User: What chemical problem does this site on the TPR_REGION domain-containing protein from Protostomia pose for a binder?

Reply: Its largely helical surface mixes aromatic and aliphatic side chains with charged and polar ones. A binder has to cover the greasy patches while leaving polar groups either a partner or access to water. All structures and outcomes here are computed from models of the interface, not measured.

User: These are the sequences.

Target: MAISCLQESLKLDPTSGKSYYYLGRCFSVFGRAHDAFVAYRHSIDKSESSAETWCSIGVLYQQQQQPMDALQAFVCAIQLDEKLYSAWIDLGLLYEHYFQFRDALQCYRKAAEQKPGKCHACLFFAL

Starting minibinder: RKLSKKERKRRKFKRKVQKAAIIKFDIVILALSSSDDDDDGGGGSSSSSIASLEAALKEAQKEVVAGYDDVDAEDVDPFLRKLVRFWRQ

Structure prediction before any mutation:
Amino acid sequence: MAISCLQESLKLDPTSGKSYYYLGRCFSVFGRAHDAFVAYRHSIDKSESSAETWCSIGVLYQQQQQPMDALQAFVCAIQLDEKLYSAWIDLGLLYEHYFQFRDALQCYRKAAEQKPGKCHACLFFAL
Amino acid sequence: RKLSKKERKRRKFKRKVQKAAIIKFDIVILALSSSDDDDDGGGGSSSSSIASLEAALKEAQKEVVAGYDDVDAEDVDPFLRKLVRFWRQ
Repeated sequence: MAISCLQESLKLDPTSGKSYYYLGRCFSVFGRAHDAFVAYRHSIDKSESSAETWCSIGVLYQQQQQPMDALQAFVCAIQLDEKLYSAWIDLGLLYEHYFQFRDALQCYRKAAEQKPGKCHACLFFAL
Repeated sequence: RKLSKKERKRRKFKRKVQKAAIIKFDIVILALSSSDDDDDGGGGSSSSSIASLEAALKEAQKEVVAGYDDVDAEDVDPFLRKLVRFWRQ
């Protein structure tokens, strides 16, 4: 039970921003949106800035069908670390879902610059 | 020595963008708070209301719009530029 292990870890070290981050990821996978949002909020409080956390928040917003909030979260992630591969991929997937294919392609191009040959952009281009 | 003037403005702009995103995040958490099993009992923040947070969000967005004028547009993601234009109205 990954959630139980992370909660026990937080009892031993309640200042761990990484543990809150992984807890948010687990809650998101199990569809516990409110718990995931709260866990990510704690992660932000324990970390000064985390592009990966904002990227994961963007995915959560998209799962909740709040695409404008997802866009803002992914943009926030990119502003913190413009080399973060997952942020560019996830922003591209958001644009693709809304048929903004030119914008999606620009995101995938940026992602490919970070990890050539190992991204959804490479699969997308092949199709 | 010290951070350049351009870099200080860029950092301020980034903090304003993060501030607005965090306020929206708190609104979403409050709106989703239908469970009240927490340690303090339920509804602890109901008196500040979503309307109060939405006013704070609007102010934070205005701060982002003002800060946008202090940074080079090329350094701002095209999608954020679109949001700034929308918020400016």

The binder meets the target mainly through its first and third helices. What does L to N at position 80, in the third helix, do?

Reply: Predicted binding is essentially unchanged, so the starting design remains the incumbent. Binder L80 rests against target V75, whereas N only grazes target V75 and Q79. New contacts appear elsewhere, including a salt bridge from binder K14 to target E82. Either the leucine contributes little or those gains offset its loss.

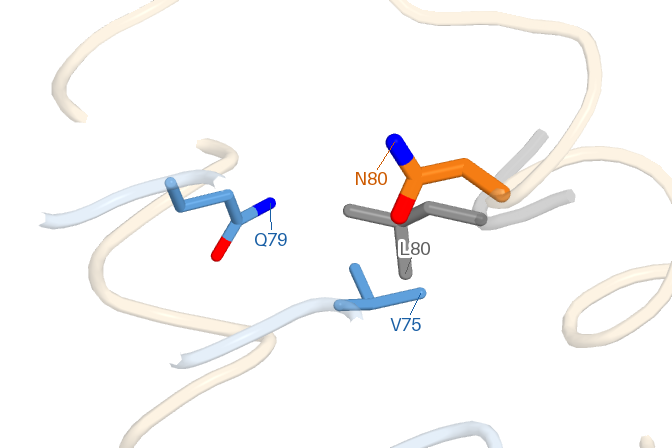
L to N at binder position 80 beside target V75 and Q79, with the old side chain gray, the new one orange and target residues blue. The close-ups each come from a single predicted structure, whose polar contacts are dashed; the text goes by what most predictions agree on, which may be fewer bonds.

User: And F to Y at position 25, in the first helix?

Reply: The variant is about level by the score and is not kept. Binder F25 lies among target F37, Y40, R41, I44 and I57. Tyrosine hydrogen-bonds to the backbone of target F37 and reaches Y61, but leaves Y40 and I44, while binder I29 loses its backbone hydrogen bond to target H34. It looks like an even trade.

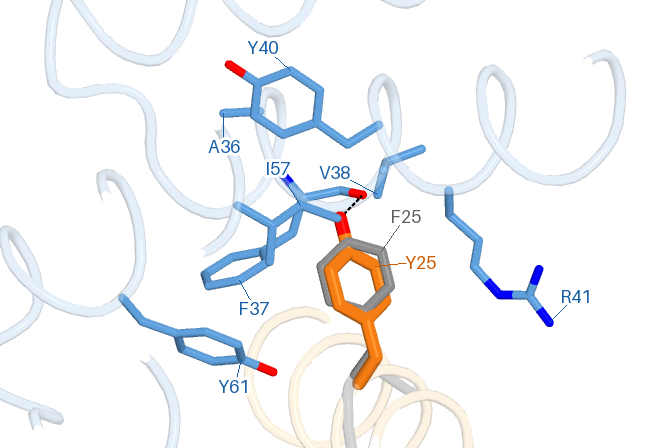
F to Y at binder position 25, with target F37, Y40, R41, I57 and Y61.

User: What about L to D at position 83, in the third helix?

Reply: This is predicted to destabilize the complex. Binder L83 only brushes target M68, and the aspartate settles against target L71. A carboxylate beside a hydrocarbon side chain probably gives up water without finding a polar partner.

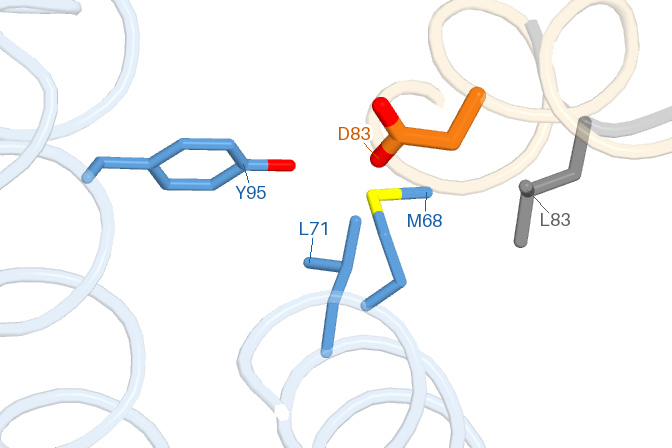
L to D at binder position 83, with target M68, L71 and Y95.

User: How does F to Q at position 79, in the same helix, fare?

Reply: It is predicted to strengthen binding, and the variant becomes the incumbent. Binder F79 touches target L91, Y95, D103 and C107. Glutamine stays against L91 and Y95 and adds a hydrogen bond to Y95. Binder K82 now reaches target Y95 and D103, and binder K14 meets target Q79. A slimmer, polar side chain may suit this partly charged patch and leave room for K82.

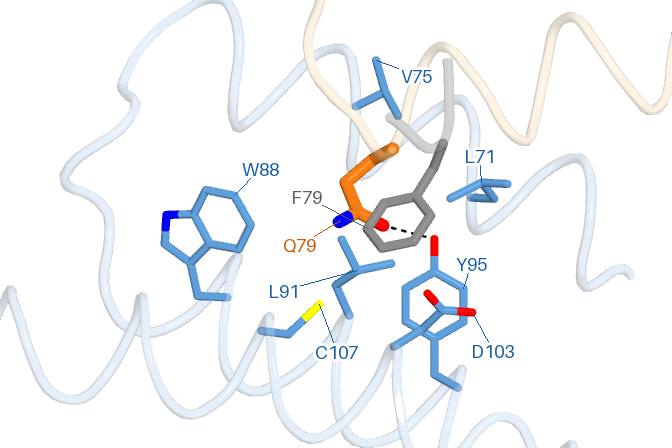
F to Q at binder position 79, with target L91, Y95, D103 and C107.

User: What happens with K to H at position 24, in the first helix?

Reply: The variant is far less likely to bind, by the model. Binder K24 forms a salt bridge with target D69. Histidine still touches D69 and hydrogen-bonds to it, but it is shorter and mostly neutral, so the lost charge pairing is the likely cause.

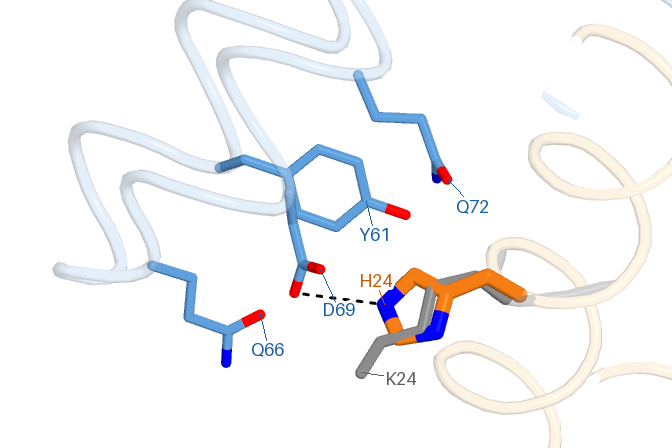
K to H at binder position 24, with target Y61, Q66, D69 and Q72.

User: And V to L at position 28, one turn along?

Reply: Binding is predicted to weaken. Both side chains contact target F37 and Y61, so the extra carbon finds no new partner. Binder F25 also shifts from target Y61 toward I44. Crowding is possible, but the contacts alone do not explain the result.

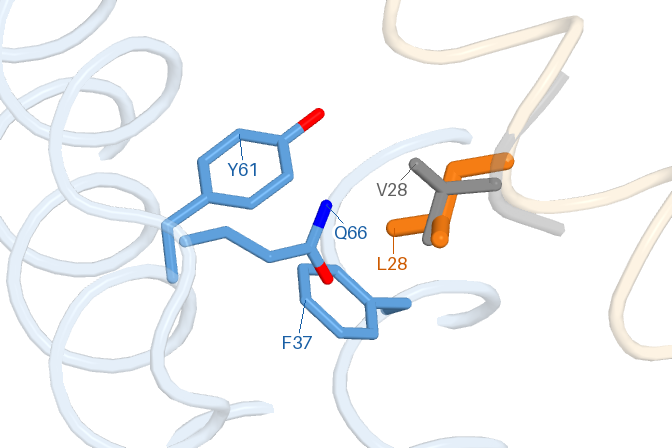
V to L at binder position 28, with target F37, Y61 and Q66.

User: What does L to F at position 80 do?

Reply: It is inferior by the score. The ring keeps the leucine's contact with target V75 and adds target Q79. Elsewhere, binder S33 loses its hydrogen bond to target H34, while binder K82 gains one to target Q100. Since asparagine is tolerated here, the ring's bulk may be nudging the binder out of place.

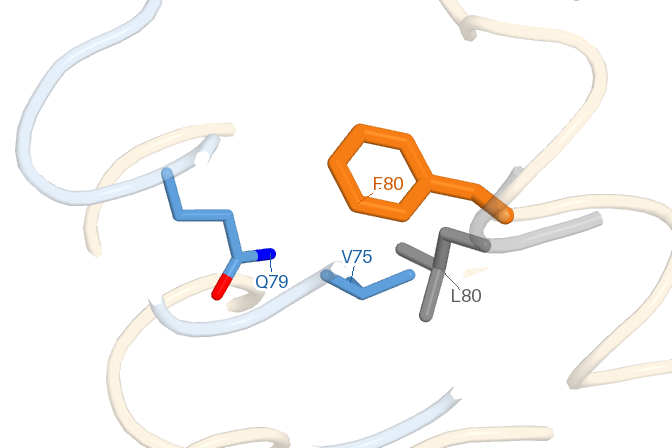
L to F at binder position 80, with target V75 and Q79.

User: How about F to Y at position 25, now that the binder carries Q79?

Reply: The model sees no real difference, and F stays. Tyrosine again hydrogen-bonds to the backbone of target F37 and keeps F37, R41 and I57, but gives up Y40 and Y61. The hydroxyl brings no net benefit in either background.

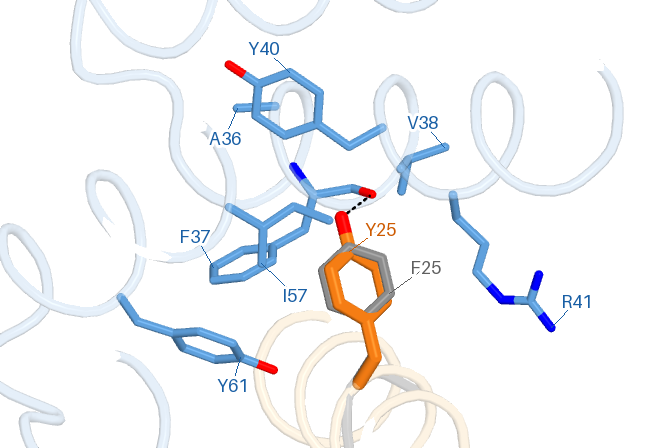
F to Y at binder position 25, with target F37, Y40, R41, I57 and Y61.

User: And K to R at position 24?

Reply: Predicted stability holds steady, so the incumbent keeps K. Arginine preserves the salt bridge with target D69, which supports the idea that a long, positive side chain is what matters. Binder F25 shifts from target Y61 to I44 here too, so that shift is unlikely to explain the earlier setbacks by itself.

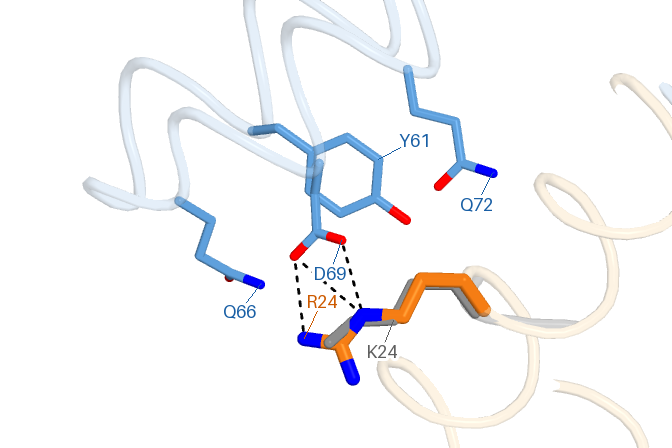
K to R at binder position 24, with target Y61, Q66, D69 and Q72.

User: What about V to A at position 17, in the first helix?

Reply: The change is predicted to weaken binding. Binder V17 leans on target Q79, while alanine scarcely reaches target Q72 or Q79. Binder K82 also leaves target Y95, and binder D77 comes near the like-charged target E82. Valine's branches may help seat the binder.

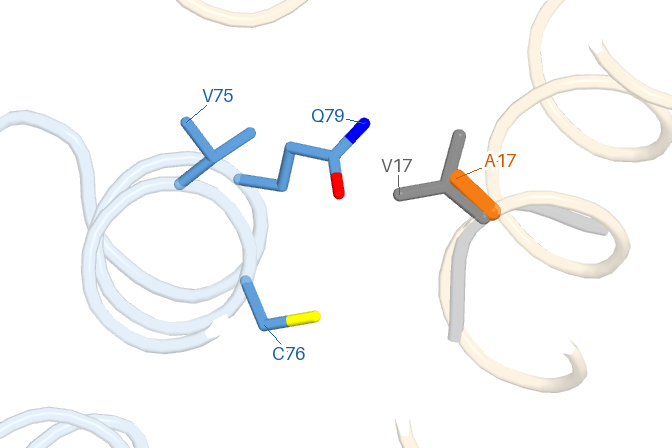
V to A at binder position 17, with target V75, C76 and Q79.

User: What if K to N at position 14, I to E at position 22 and F to M at position 86 come together?

Reply: The combination is predicted to destabilize the complex. Binder N14 keeps the contact with target Q79 and adds a hydrogen bond. Binder E22 puts a charge against target W54, where isoleucine offers a nonpolar surface, and binder M86 loses the phenylalanine's hold on target M68. Either of those could be costly, but no change is isolated.

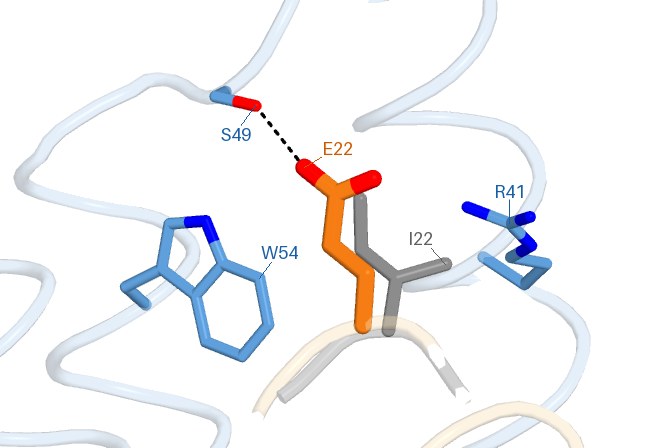
I to E at binder position 22, with target R41, S49 and W54.

User: And L to V at position 80?

Reply: The two are about equally likely to bind, by the model, and L stays. Valine makes only glancing contact with target V75 and Q79. Together with the asparagine result, this suggests that the leucine's closer contact with V75 is dispensable.

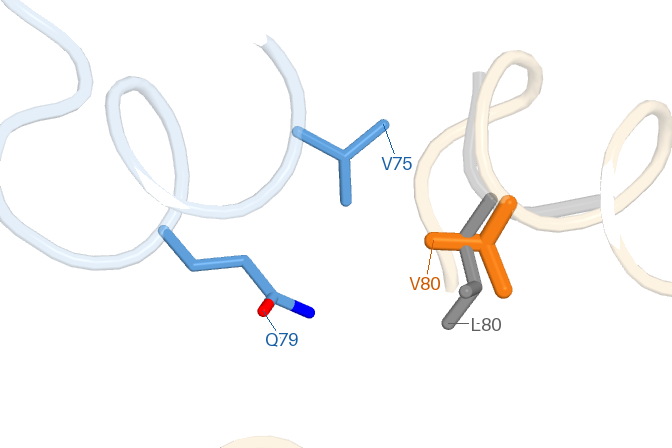
L to V at binder position 80, with target V75 and Q79.

User: What does F to L at position 25 do?

Reply: It is predicted to stabilize the complex, making this variant the incumbent. Leucine keeps target F37 and R41 but lets go of Y40, I57 and Y61. Binder Q18 gains hydrogen bonds to target W54 and the backbone of C76, although binder S33 loses its bond to target H34. The smaller side chain may let the first helix settle into a better position.

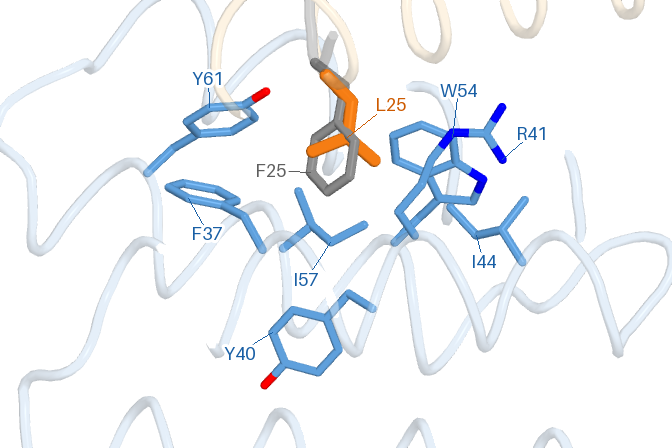
F to L at binder position 25, with target F37, Y40, R41, I57 and Y61.

User: How does Q to I at position 18, in that helix, turn out?

Reply: It is roughly even by the score and is not carried forward. Isoleucine still touches target L80, but loses the contact with C76 and the hydrogen bonds to target W54 and C76. Binder V17 also leaves target Q79. Those hydrogen bonds therefore seem replaceable, and may not be why L25 helps.

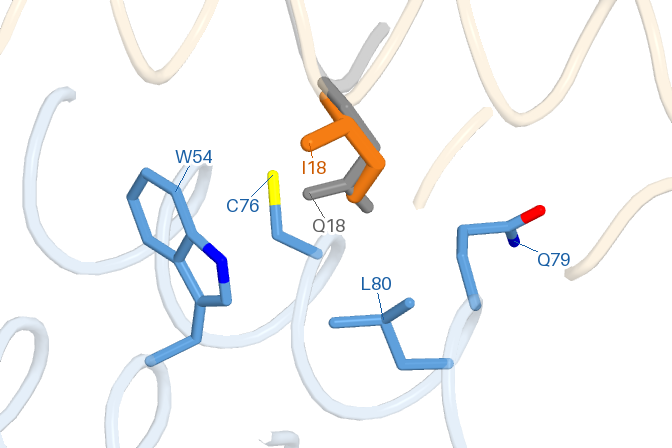
Q to I at binder position 18, with target W54, C76, Q79 and L80.

User: And I to Y at position 29, near the end of the first helix?

Reply: The model makes this variant less likely to bind. Binder I29 fits against target F37, V38 and R41, with a backbone hydrogen bond to H34. Tyrosine keeps V38 and R41 and reaches H42, but loses F37 and that bond. Binder Q18 loses its hydrogen bonds and binder V28 leaves target Y61, suggesting that the long ring displaces the helix.

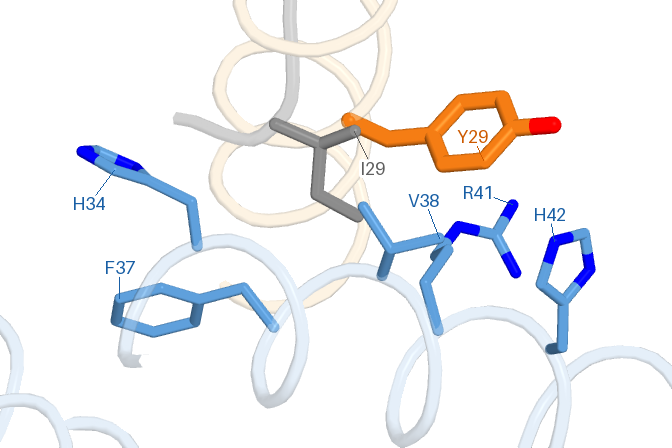
I to Y at binder position 29, with target H34, F37, V38, R41 and H42.

User: What about D to G at position 36, A to P at position 73 and D to S at position 77, all in loops?

Reply: Together they are superior by the score, and all three enter the incumbent. Of the old residues, only binder D77 even skims the target, at I78 and W88, and none of the new ones makes lasting contact. Binder Q79 moves from target Y95 to W88, giving up its hydrogen bond. The contacts do not explain the gain. Less negative charge or a stiffer loop might contribute, but no single change can take the credit.

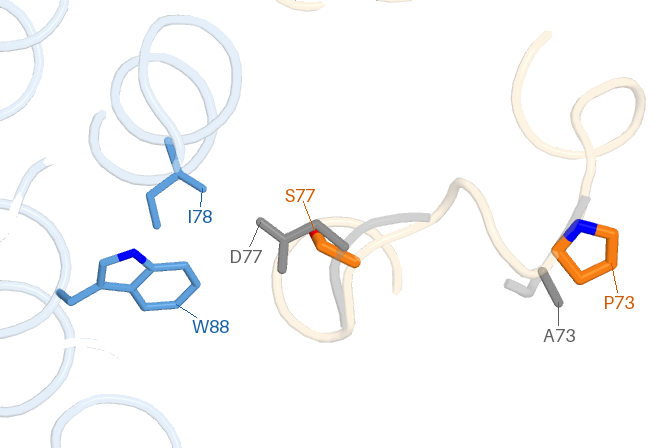
D to S at binder position 77 and A to P at position 73, with target I78 and W88.

User: And V to Y at position 17, A to W at position 21 and K to N at position 24?

Reply: Weaker binding is predicted for this set. Binder Y17 adds target C76 to its contact with Q79. Binder W21 keeps target W54 and Q72, adds C76 and hydrogen-bonds to the backbone of Q72. However, binder N24 has only a hydrogen bond to target D69, and the third helix loses contacts with target Q72, L91 and Y95. The missing salt bridge echoes the histidine variant, though the large rings may also be responsible.

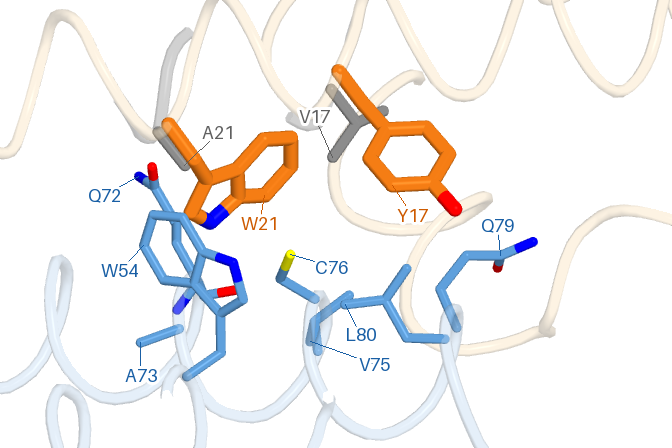
A to W at binder position 21 and V to Y at position 17, with target W54, Q72, C76 and Q79.

User: What happens with L to F at position 25, G to D at position 36 and Q to F at position 79?

Reply: Restoring these starting residues is predicted to destabilize the complex. Binder F25 regains target Y40, I57 and Y61, and binder D36 stays clear of the target. Binder F79 keeps target W88 and L91, trading V75 for Y95, Q106 and C107. The wider contact brings no advantage, which agrees with the single changes at positions 25 and 79.

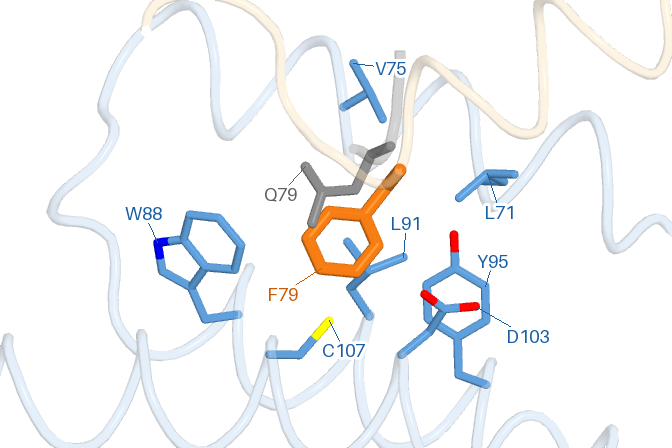
Q to F at binder position 79, with target V75, W88, L91, Y95 and C107.

User: And K to R at position 6, V to A at position 17 and Q to M at position 79?

Reply: This variant is inferior by the score. Neither residue at binder position 6 engages the target, and binder A17 again loses its firm contact with target Q79. Binder M79 adds target L71, I78 and Y95 to the glutamine's V75, W88 and L91. Because A17 is unfavorable on its own, methionine cannot be judged from this result.

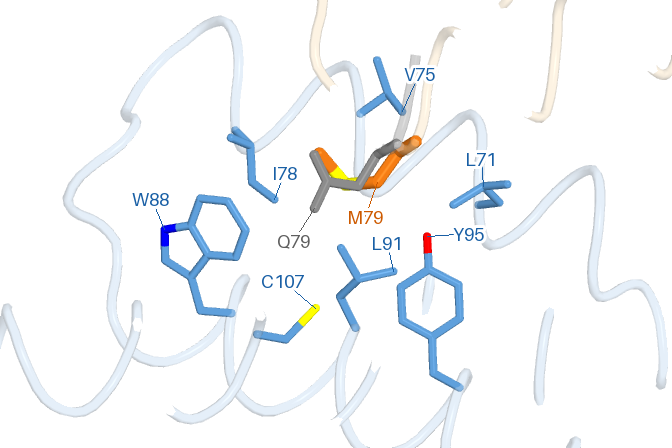
Q to M at binder position 79, with target L71, V75, I78, W88, L91 and Y95.

User: Which design comes out best overall?

Reply: It is the one with F to L at position 25, D to G at position 36, A to P at position 73, D to S at position 77 and F to Q at position 79. By the model, it is far more likely to bind than the start, and its interface is predicted with confidence.

Final minibinder: RKLSKKERKRRKFKRKVQKAAIIKLDIVILALSSSGDDDDGGGGSSSSSIASLEAALKEAQKEVVAGYDDVDPEDVSPQLRKLVRFWRQ

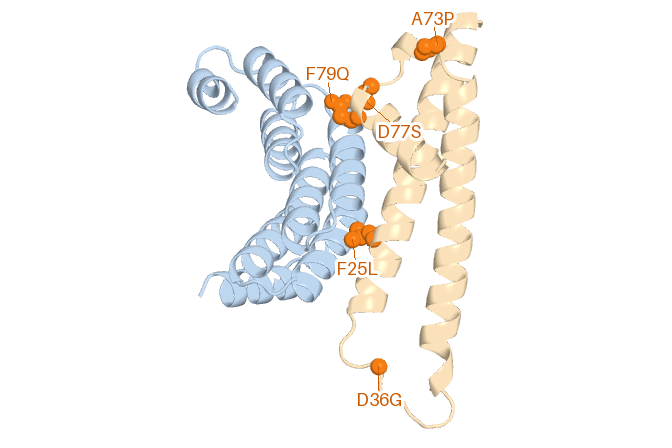
The whole final complex, with the target pale blue, the binder pale orange and side chains that differ from the start as orange spheres.

User: So what does this target want from a binder?

Reply: On the binder's first helix, the predictions favor a long positive side chain, K or R, at position 24 to pair with target D69. They favor modest aliphatic residues nearby: V17 against target Q79, and L25, V28 and I29 around target F37. Binder A21 and I22 cover target W54, and binder D26 pairs with target R41, though none of these is tested alone. Position 18 accepts Q or I.

On the third helix, the predictions prefer Q to F at position 79, beside target V75, W88 and L91, and accept L, V or N at position 80. Binder K82 pairs with target D103, while binder L83, F86 and W87 cover target M68, L71 and Q72. The loop residues G36, P73 and S77 are favored as a set.

The predictions argue against losing the charge at binder position 24, placing an aspartate at 83, shrinking 17 to alanine, and adding bulk at 28, 29 or 80. At this site, a side chain that touches more of the target is often not the one the model prefers.